# Mutating a nanobody against a phage tail assembly protein

The surface this nanobody covered on the Acidaminococcus phage tail assembly protein was built mostly of helices and their connecting loops. It offered positively charged side chains, exposed backbone for hydrogen bonding, and a hydrophobic patch around a leucine and a tyrosine.

Target sequence: MAKKELDTVQNSAAEVEENVVVLHKPLADGTDKLVLDFERINGRTLISCEKQARKLDPAITVLALSQVYQALVAGAATNLKYDEVLNLSGKDFTALCLKAQGFLLQ

Starting nanobody: QVQLVESGGGLVQPGGRLRLSCAASGFTLDRGEMQWYRQSPGTERELVAAILLSFDFTDYGDSVKGRFTISRDNAKTTVYLEMNSLKPEDTATYYCSAWEQGKEYWGRGTQVTVSS

Backbone model:
């Protein structure tokens, strides 16, 4: 497991794609990367994610920098359920949120 | 090709109930968002309900909160709208919609008429 995770990290530099997160810890079904399909996201979905983010964290000030909002947008772009996103390793969760941030700020 | 087909509409008395179905083909109910809208003649379409598929988060228009419930069945690739305590003002054509591959898809609609 540790060797596979290190190989995955090293290979991600050579295989980096704008909308892919290579997981340090594979999912239970063996999935070792997530594709964020932003082509399935429109303005209505972003507003729906905002409504949910503000229910989860009413103190949000800058929406696109909120990790809660970023996680919701990333979840909408992947096929992960809520608990699956929250149960990612901290490094994988942060990487997923950064991809959503890049989408939101472009 | 993505297609959305609504069914389950009809004539019902005030206080009645109906369940609408939106059968989807050409994509899966695993991410993104699906919505129900309605429109009466001479009005703009209004959002009735939405479900954020990855998180199962739901939201509703104010006029239907507590009476309508959106849900989904991934195995049947179908989204539902359970409508309870129906009122004459719920009379409208009901549409489901989805966004896929940069494009918005709409069903043809199903008529709901609430009348004595």
């Amino acid at each position: 497991m540790a060797k596979k995770e290190l190989d995955t990290v090293q290979n991600s530099a050579a295989e980096v794609e704008e909308n892919v997160v290579v997981l340090h810890k594979p999912l239970a079904d063996g999935t070792d990367k997530l594709v964020l399909d932003f082509e399935r996201i429109n303005g209505r979905t972003l507003i729906s994610c905002e409504k949910q983010a503000r229910k989860l964290d009413p103190a949000i000030t800058v929406l696109a920098l909120s990790q809660v909002y970023q996680a919701l947008v990333a979840g909408a772009a992947t096929n992960l359920k809520y608990d699956e996103v929250l149960n990612l390793s901290g490094k994988d969760f942060t990487a997923l949120c950064l991809k959503a941030q890049g989408f939101l700020l472009q | 090709q993505v297609q959305l087909v609504e069914s389950g509409g009809g004539l019902v008395q005030p206080g009645g109930r109906l369940r609408l179905s939106c059968a989807a083909s050409g994509f899966t109910l695993d991410r993104g968002e699906m919505q129900w809208y309605r429109q009466s003649p001479g009005t703009e379409r209004e959002l009735v309900a939405a479900i954020l598929l990855s998180f199962d988060f739901t939201d509703y228009g104010d006029s239907v909160k507590g009476r309508f419930t959106i849900s989904r069945d991934n195995a049947k690739t179908t989204v539902y709208l359970e409508m309870n305590s129906l009122k004459p003002e719920d009379t409208a054509t009901y549409y489901c919609s989805a966004w896929e591959q940069g494009k918005e898809y709409w069903g043809r609609g199903t008529q709901v008429t609430v009348s004595s």

All structures and effects here came from computed models, and none was measured. Numbering runs sequentially along each chain, without an antibody scheme. Each mutant was made from the baseline, the best design so far, and its mutations were kept only if it did better.

## R31P+E33L

In CDR1, the binder's first binding loop, Arg31 lay against the target's Asp37, Arg40, Ala77 and Thr78, while Glu33 hydrogen-bonded to the target's Ser48 and Thr45 backbone. R31P+E33L appeared to impair predicted binding severely. The mutant could not be placed reliably. Proline restricts the backbone and leucine cannot form side-chain hydrogen bonds, so either could have been responsible.

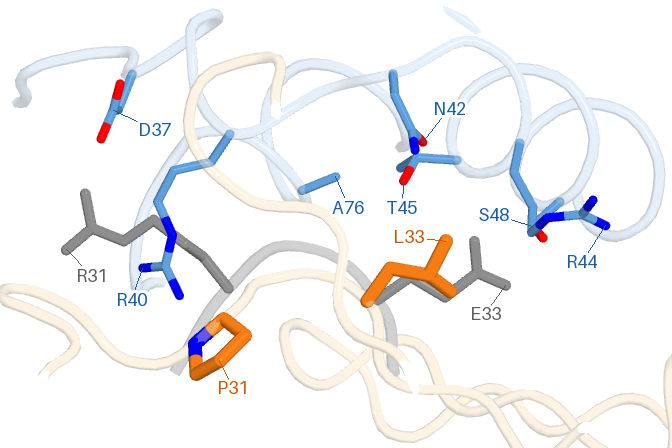
R31P+E33L overlaid on the baseline pose near target Asp37, Arg40, Thr45 and Ser48, with old side chains gray, new ones orange and target residues blue. Dashes in these pictures mark polar contacts in a single prediction; the text goes by what most predictions agree on, which may be fewer bonds.

## G32M

The binder's Gly32, also in CDR1, shared a backbone hydrogen bond with the target's Ala76. The predicted consequence of G32M for complex formation was a large loss. No trustworthy pose emerged, but such a close backbone approach may have left no room for methionine.

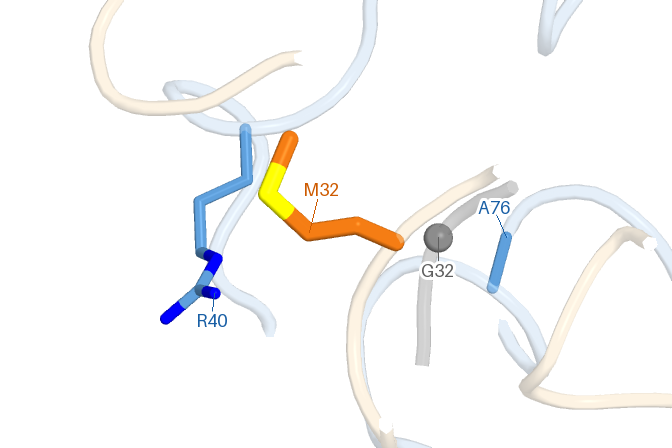
G32M beside target Arg40 and Ala76.

## R31Q+E33Q

Binder Arg31 sat close to the like charge of target Arg40, and binder Glu33 rested on the helix at target Thr45. With both turned to glutamine, the nanobody was predicted to be a looser partner. Its placement was uncertain. Any relief from charge repulsion was apparently outweighed by what one or both original residues had supplied.

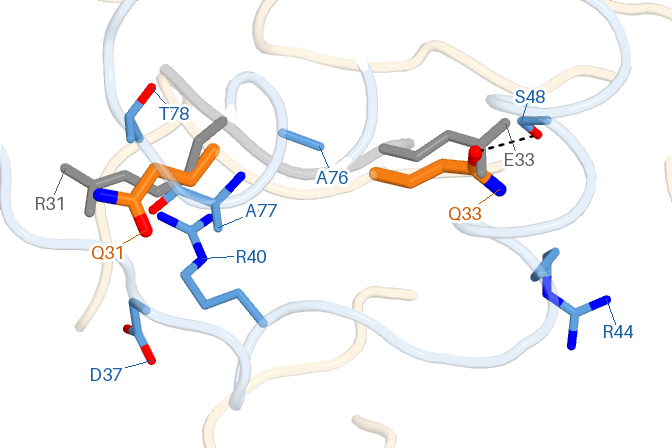
R31Q+E33Q with target Asp37, Arg40, Arg44 and Ser48.

## E33Y

This mutation changed only Glu33, the binder's link to target Thr45 and Ser48. The computed binding call for E33Y was a large loss. There were no dependable contacts to inspect, though a bulky neutral ring probably fitted poorly where a carboxylate had accepted hydrogen bonds.

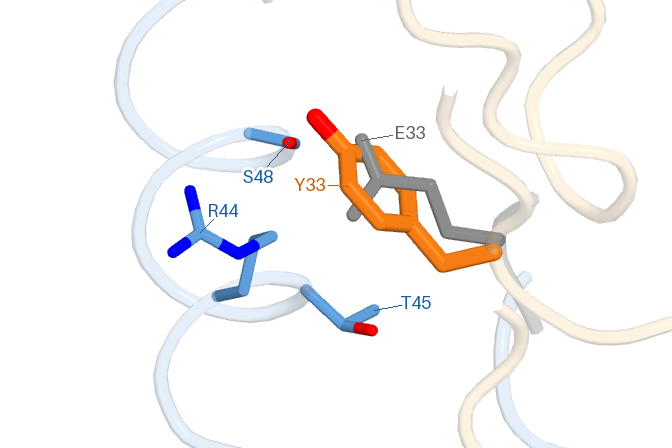
E33Y overlaid on the baseline pose, with target Arg44, Thr45 and Ser48.

## F57Y

In CDR2, the binder's Phe57 nestled against the target's Gln52, Leu72 and Tyr82. When it came to F57Y, predicted binding got worse. The complex was too uncertain to show why, but the added hydroxyl may have been costly to bury in this partly hydrophobic spot.

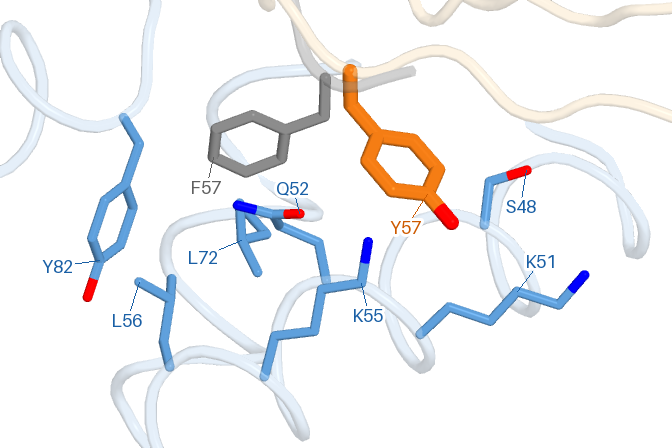
F57Y among target Gln52, Leu72 and Tyr82.

## D30L+F55L

Binder Asp30 in CDR1 formed a salt bridge with target Arg40 and touched Asn79, while binder Phe55 in CDR2 covered target Leu72, Gly75 and Tyr82. D30L+F55L appeared to weaken modelled binding greatly. No clear binding geometry remained. The lost charge, the lost ring or both might explain the drop.

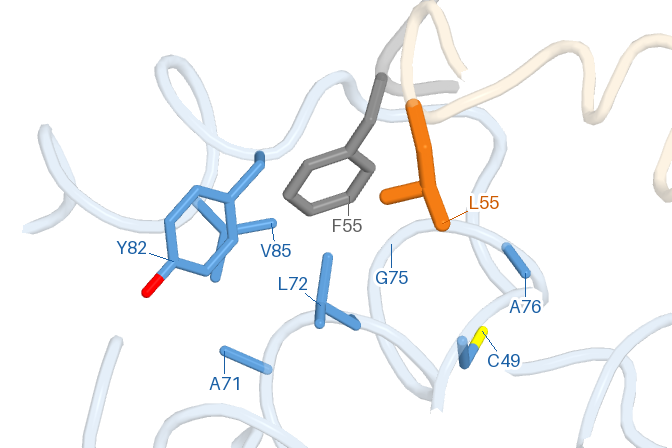
F55L with target Leu72, Gly75 and Tyr82.

## D30S+E33Q

This pair neutralized the binder's Asp30, which faced target Arg40, and its Glu33, which faced target Thr45 and Ser48. For complex formation, the predicted result was a large loss. The pose was unresolved. Staying polar was apparently insufficient at one or both positions, and the starting design remained the baseline.

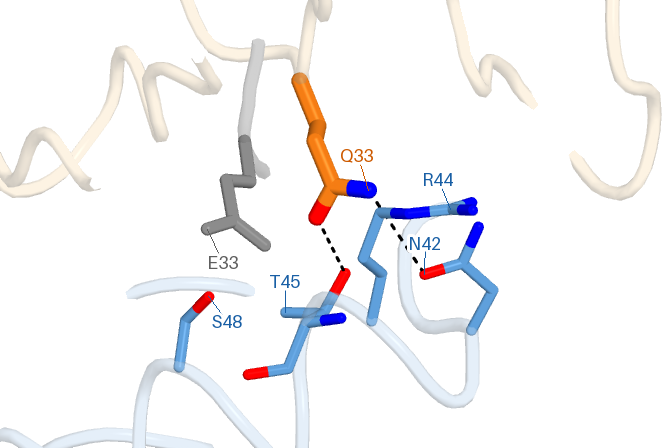
E33Q near target Asn42, Arg44, Thr45 and Ser48.

## F27Y

The binder's Phe27, in CDR1, only grazed the target's Arg40. With F27Y built in, the nanobody was predicted to be a much tighter partner, and it became the baseline.

Tyr27 both lay against Arg40 and hydrogen-bonded to it, so the hydroxyl probably turned a marginal contact into a specific one. Elsewhere, binder Gln101 gained contact with target Glu39, and binder Arg72 no longer sat near the like charge of target Lys81. Binder Glu100 lost its packing against target Arg40 and came close to the target's negative Asp37.

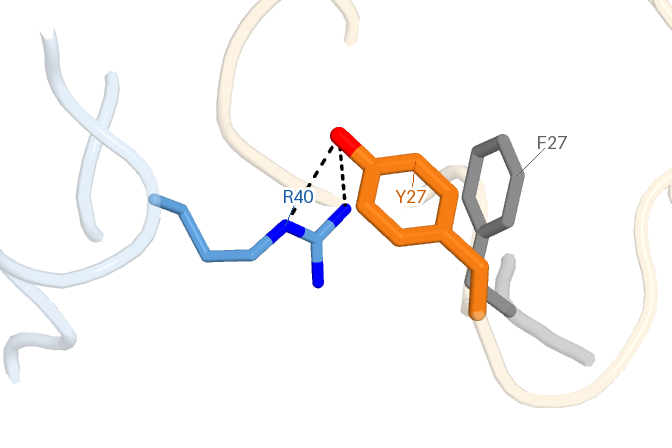
F27Y beside target Arg40.

## D30P

In the baseline carrying Tyr27, binder Asp30 simply leaned on Asn79 in a target loop. The binding prediction for D30P was a large loss. The mutant had no reliable placement, perhaps because proline distorted CDR1 and displaced neighboring contacts.

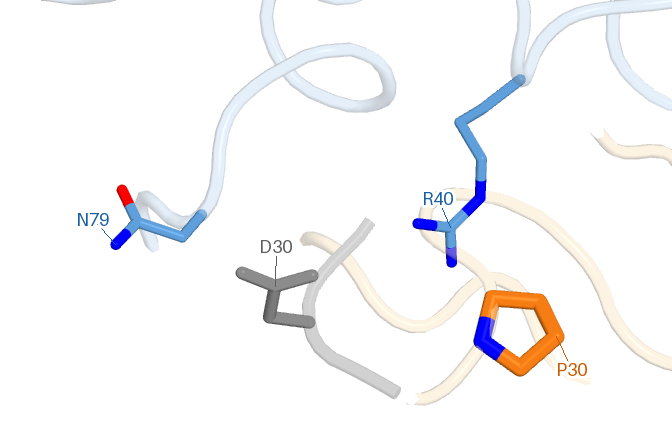
D30P overlaid on the baseline pose, with target Arg40 and Asn79.

## E100K

In CDR3, the binder's Glu100 made a salt bridge with the target's Arg40 while lying near its Asp37. With E100K, expected binding got much worse. No credible pose was found. Lysine might have paired with Asp37, but trading attraction to Arg40 for repulsion likely mattered more.

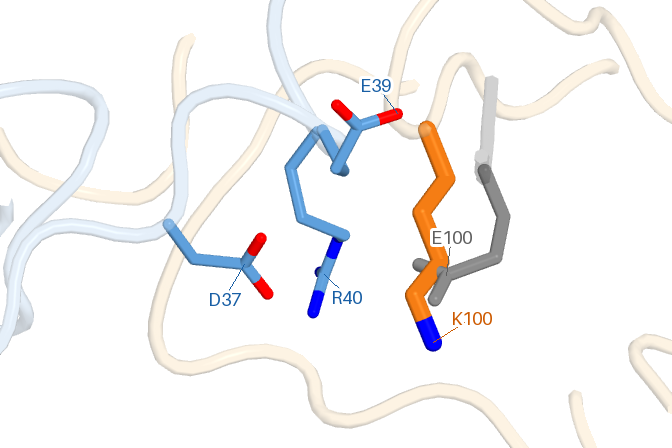
E100K overlaid on the baseline pose, with target Asp37, Glu39 and Arg40.

## Y27W

Binder Tyr27 held target Arg40 through packing and a hydrogen bond. Y27W appeared to cut predicted binding sharply. The new contacts could not be established, but tryptophan is larger and lacks the hydroxyl, suggesting that an aromatic ring alone was not enough.

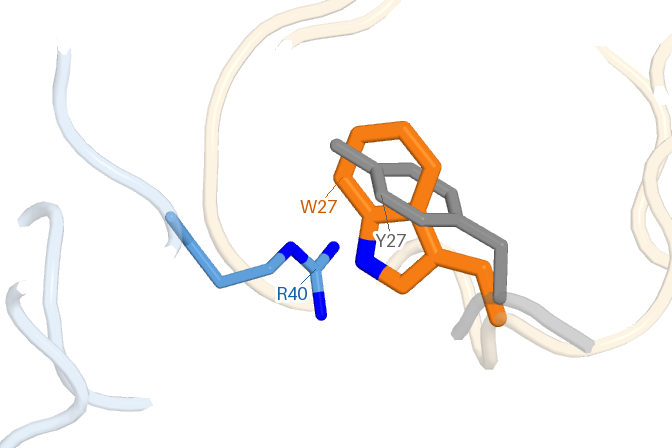
Y27W overlaid on the baseline pose beside target Arg40.

## E33D

Binder Glu33 reached both Ser48 and the Thr45 backbone on the target. The modelled consequence of shortening it to aspartate was a large loss of binding.

Asp33 still touched and hydrogen-bonded to Thr45, but the bonds to that residue's backbone and to Ser48 were gone. Binder Thr28 also lost a hydrogen bond to target Arg40, and binder Phe55 lost contact with target Ala76. Since the charge was unchanged, reach was the likely issue.

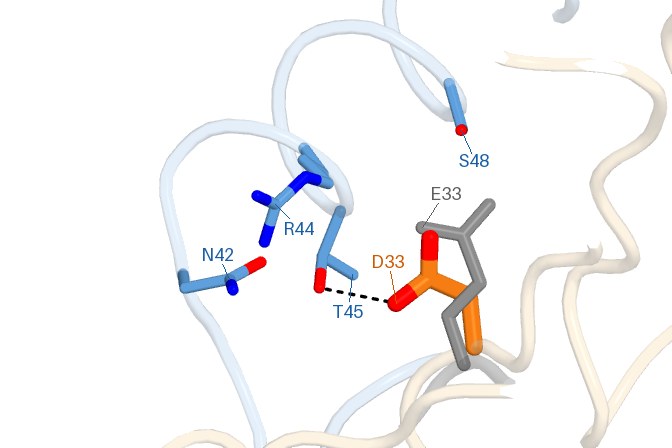
E33D with target Asn42, Arg44, Thr45 and Ser48.

## F55I+F57M

The binder's Phe55 and Phe57 shared the target's Leu72 and Tyr82, with Phe55 also touching Gly75, Ala76 and Lys81. Carrying F55I+F57M, the nanobody was expected to be a far looser partner. Its position was poorly defined. Removing both rings may have left the patch underfilled, though this mutant could not separate their roles.

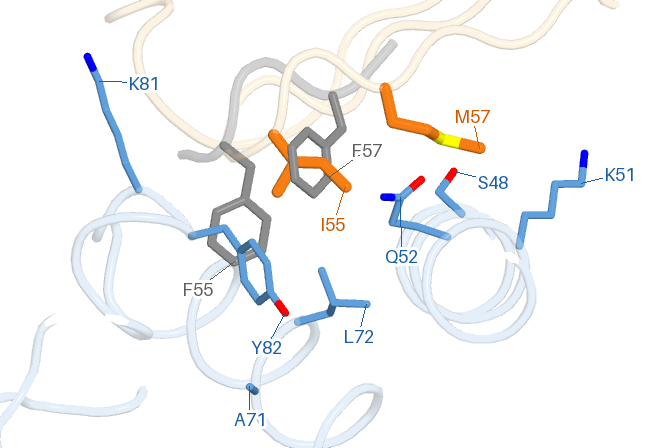
F55I+F57M near target Gln52, Leu72, Lys81 and Tyr82.

## L52F+S54A

In CDR2, binder Leu52 sat on target Ser48 and Cys49, while binder Ser54 hydrogen-bonded to the target's Gly75 backbone and touched Asn79. The computed call for L52F+S54A was a large loss of binding. Without a reliable structure, crowding by phenylalanine and loss of the serine hydroxyl were both plausible causes.

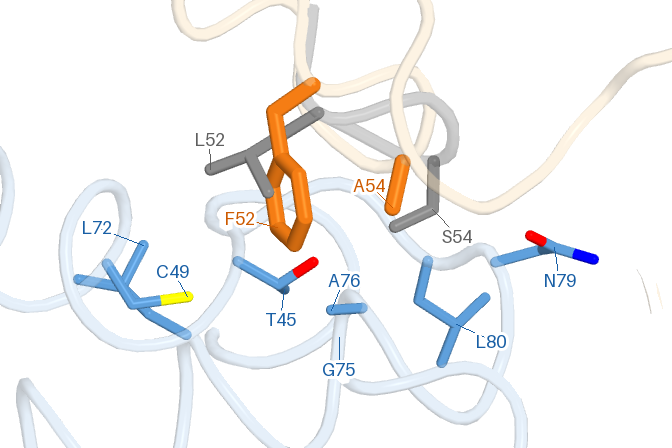
L52F+S54A with target Thr45, Cys49, Gly75 and Asn79.

## D30K

This mutation reversed the charge of binder Asp30, next to target Asn79. For D30K, predicted binding got far worse.

Lys30 still touched Asn79, but contacts shifted elsewhere: the binder's Thr28, Arg31 and Leu52 lost interactions, while its Glu33 and Glu100 gained some. These mixed changes did not clearly explain so large a drop. Extra positive charge near target Arg40 may have contributed.

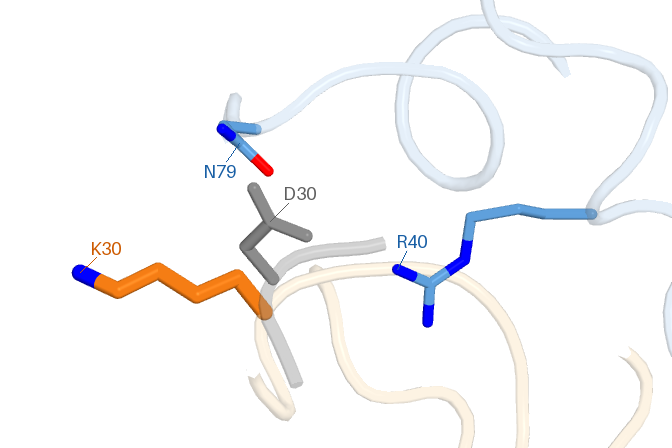
D30K beside target Arg40 and Asn79.

## S54A

Here binder Ser54, bonded to the target's Gly75 backbone, was changed alone. S54A appeared to impair predicted binding. Ala54 only brushed Gly75 and nearby target residues, pointing to the missing hydrogen bond as the cause. The loss was smaller than with L52F+S54A, suggesting that L52F had carried its own cost.

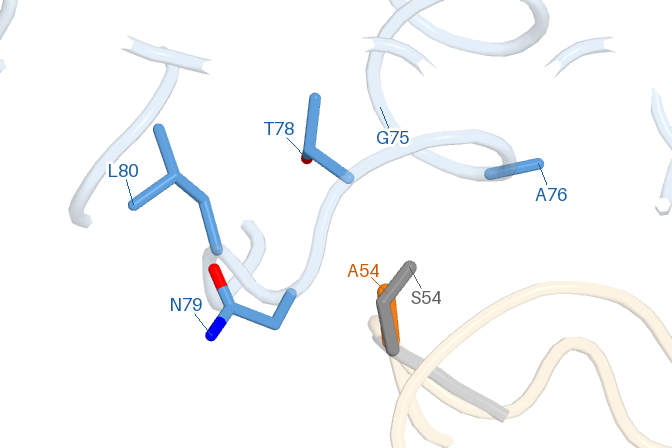
S54A with target Gly75, Thr78, Asn79 and Leu80.

## F57M+Q101A

Binder Phe57 contacted target Gln52, Leu72 and Tyr82, and binder Gln101 in CDR3 met target Glu39 through packing and a bond between backbones. The predicted consequence of F57M+Q101A for complex formation was a gain, and both mutations joined Tyr27 in the baseline.

Met57 kept the same partners, Ala101 kept only the backbone bond, and binder Ser54 gained a hydrogen bond to the target's Leu80 backbone. Flexible methionine may have let CDR2 settle more closely, but neither mutation was tried alone. That Met57 was tolerated here cast suspicion on F55I in the earlier pairing.

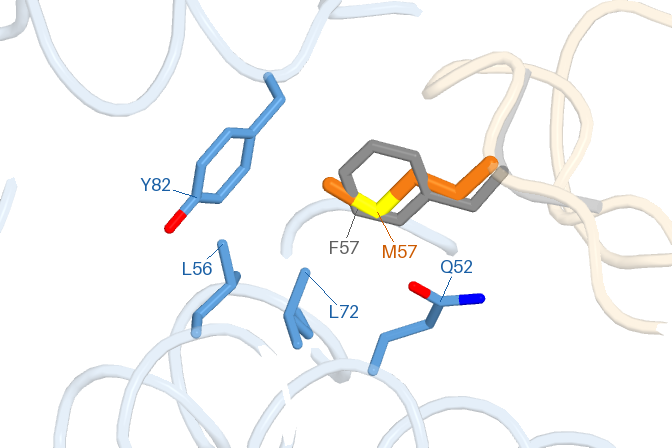
F57M among target Gln52, Leu56, Leu72 and Tyr82.

## Y27Q

Binder Tyr27 still lay against target Arg40 and hydrogen-bonded to it. With Y27Q, the nanobody was predicted to be a much looser partner. Gln27 touched Arg40 without bonding to it, and the binder also lost hydrogen bonds from Thr28 to target Arg40 and from Ser54 to target Leu80. A flexible amide apparently could not replace a hydroxyl held in place by a ring.

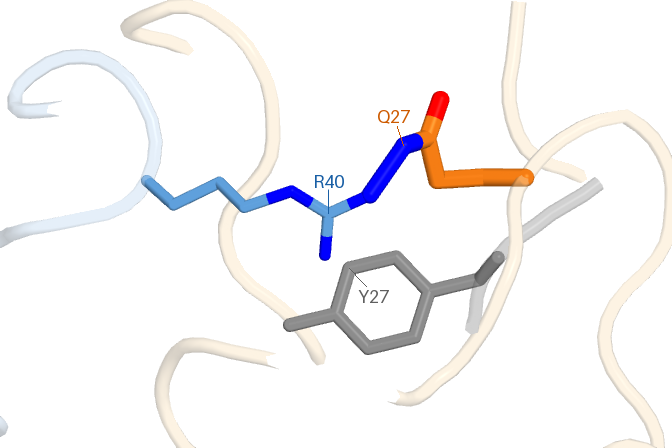
Y27Q beside target Arg40.

## What this target wanted

The best design was F27Y+F57M+Q101A, which had a confidently modelled interface and was predicted to bind far better than the start.

Final nanobody: QVQLVESGGGLVQPGGRLRLSCAASGYTLDRGEMQWYRQSPGTERELVAAILLSFDMTDYGDSVKGRFTISRDNAKTTVYLEMNSLKPEDTATYYCSAWEAGKEYWGRGTQVTVSS

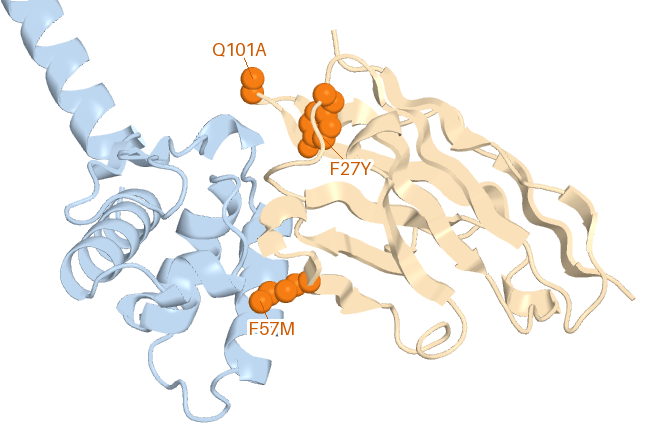
The final complex, with the target pale blue, the binder pale orange and side chains that differ from the start as orange spheres.

The predictions favored a binder that surrounded target Arg40, using tyrosine at 27 and glutamate at 100, supported by Thr28, Arg31 and Trp99. They also favored glycine at 32 against the target's backbone and the full reach of glutamate at 33 toward target Thr45 and Ser48.

In CDR2, they favored a hydroxyl at 54 for the target's exposed backbone, and hydrophobic side chains at 55 and 57 over target Leu72 and Tyr82. The evidence for the binder's Arg31, Leu52, Phe55, Met57 and Ala101 came only from paired mutations, so those preferences were less certain.

The binder changes to avoid, by these predictions, were lysine at 30 or 100, proline at 30, bulk at 32, a ring or shorter acid at 33, alanine at 54 and tyrosine at 57. At 27, neither another aromatic ring nor a polar amide matched tyrosine, which offered both packing and a hydrogen bond.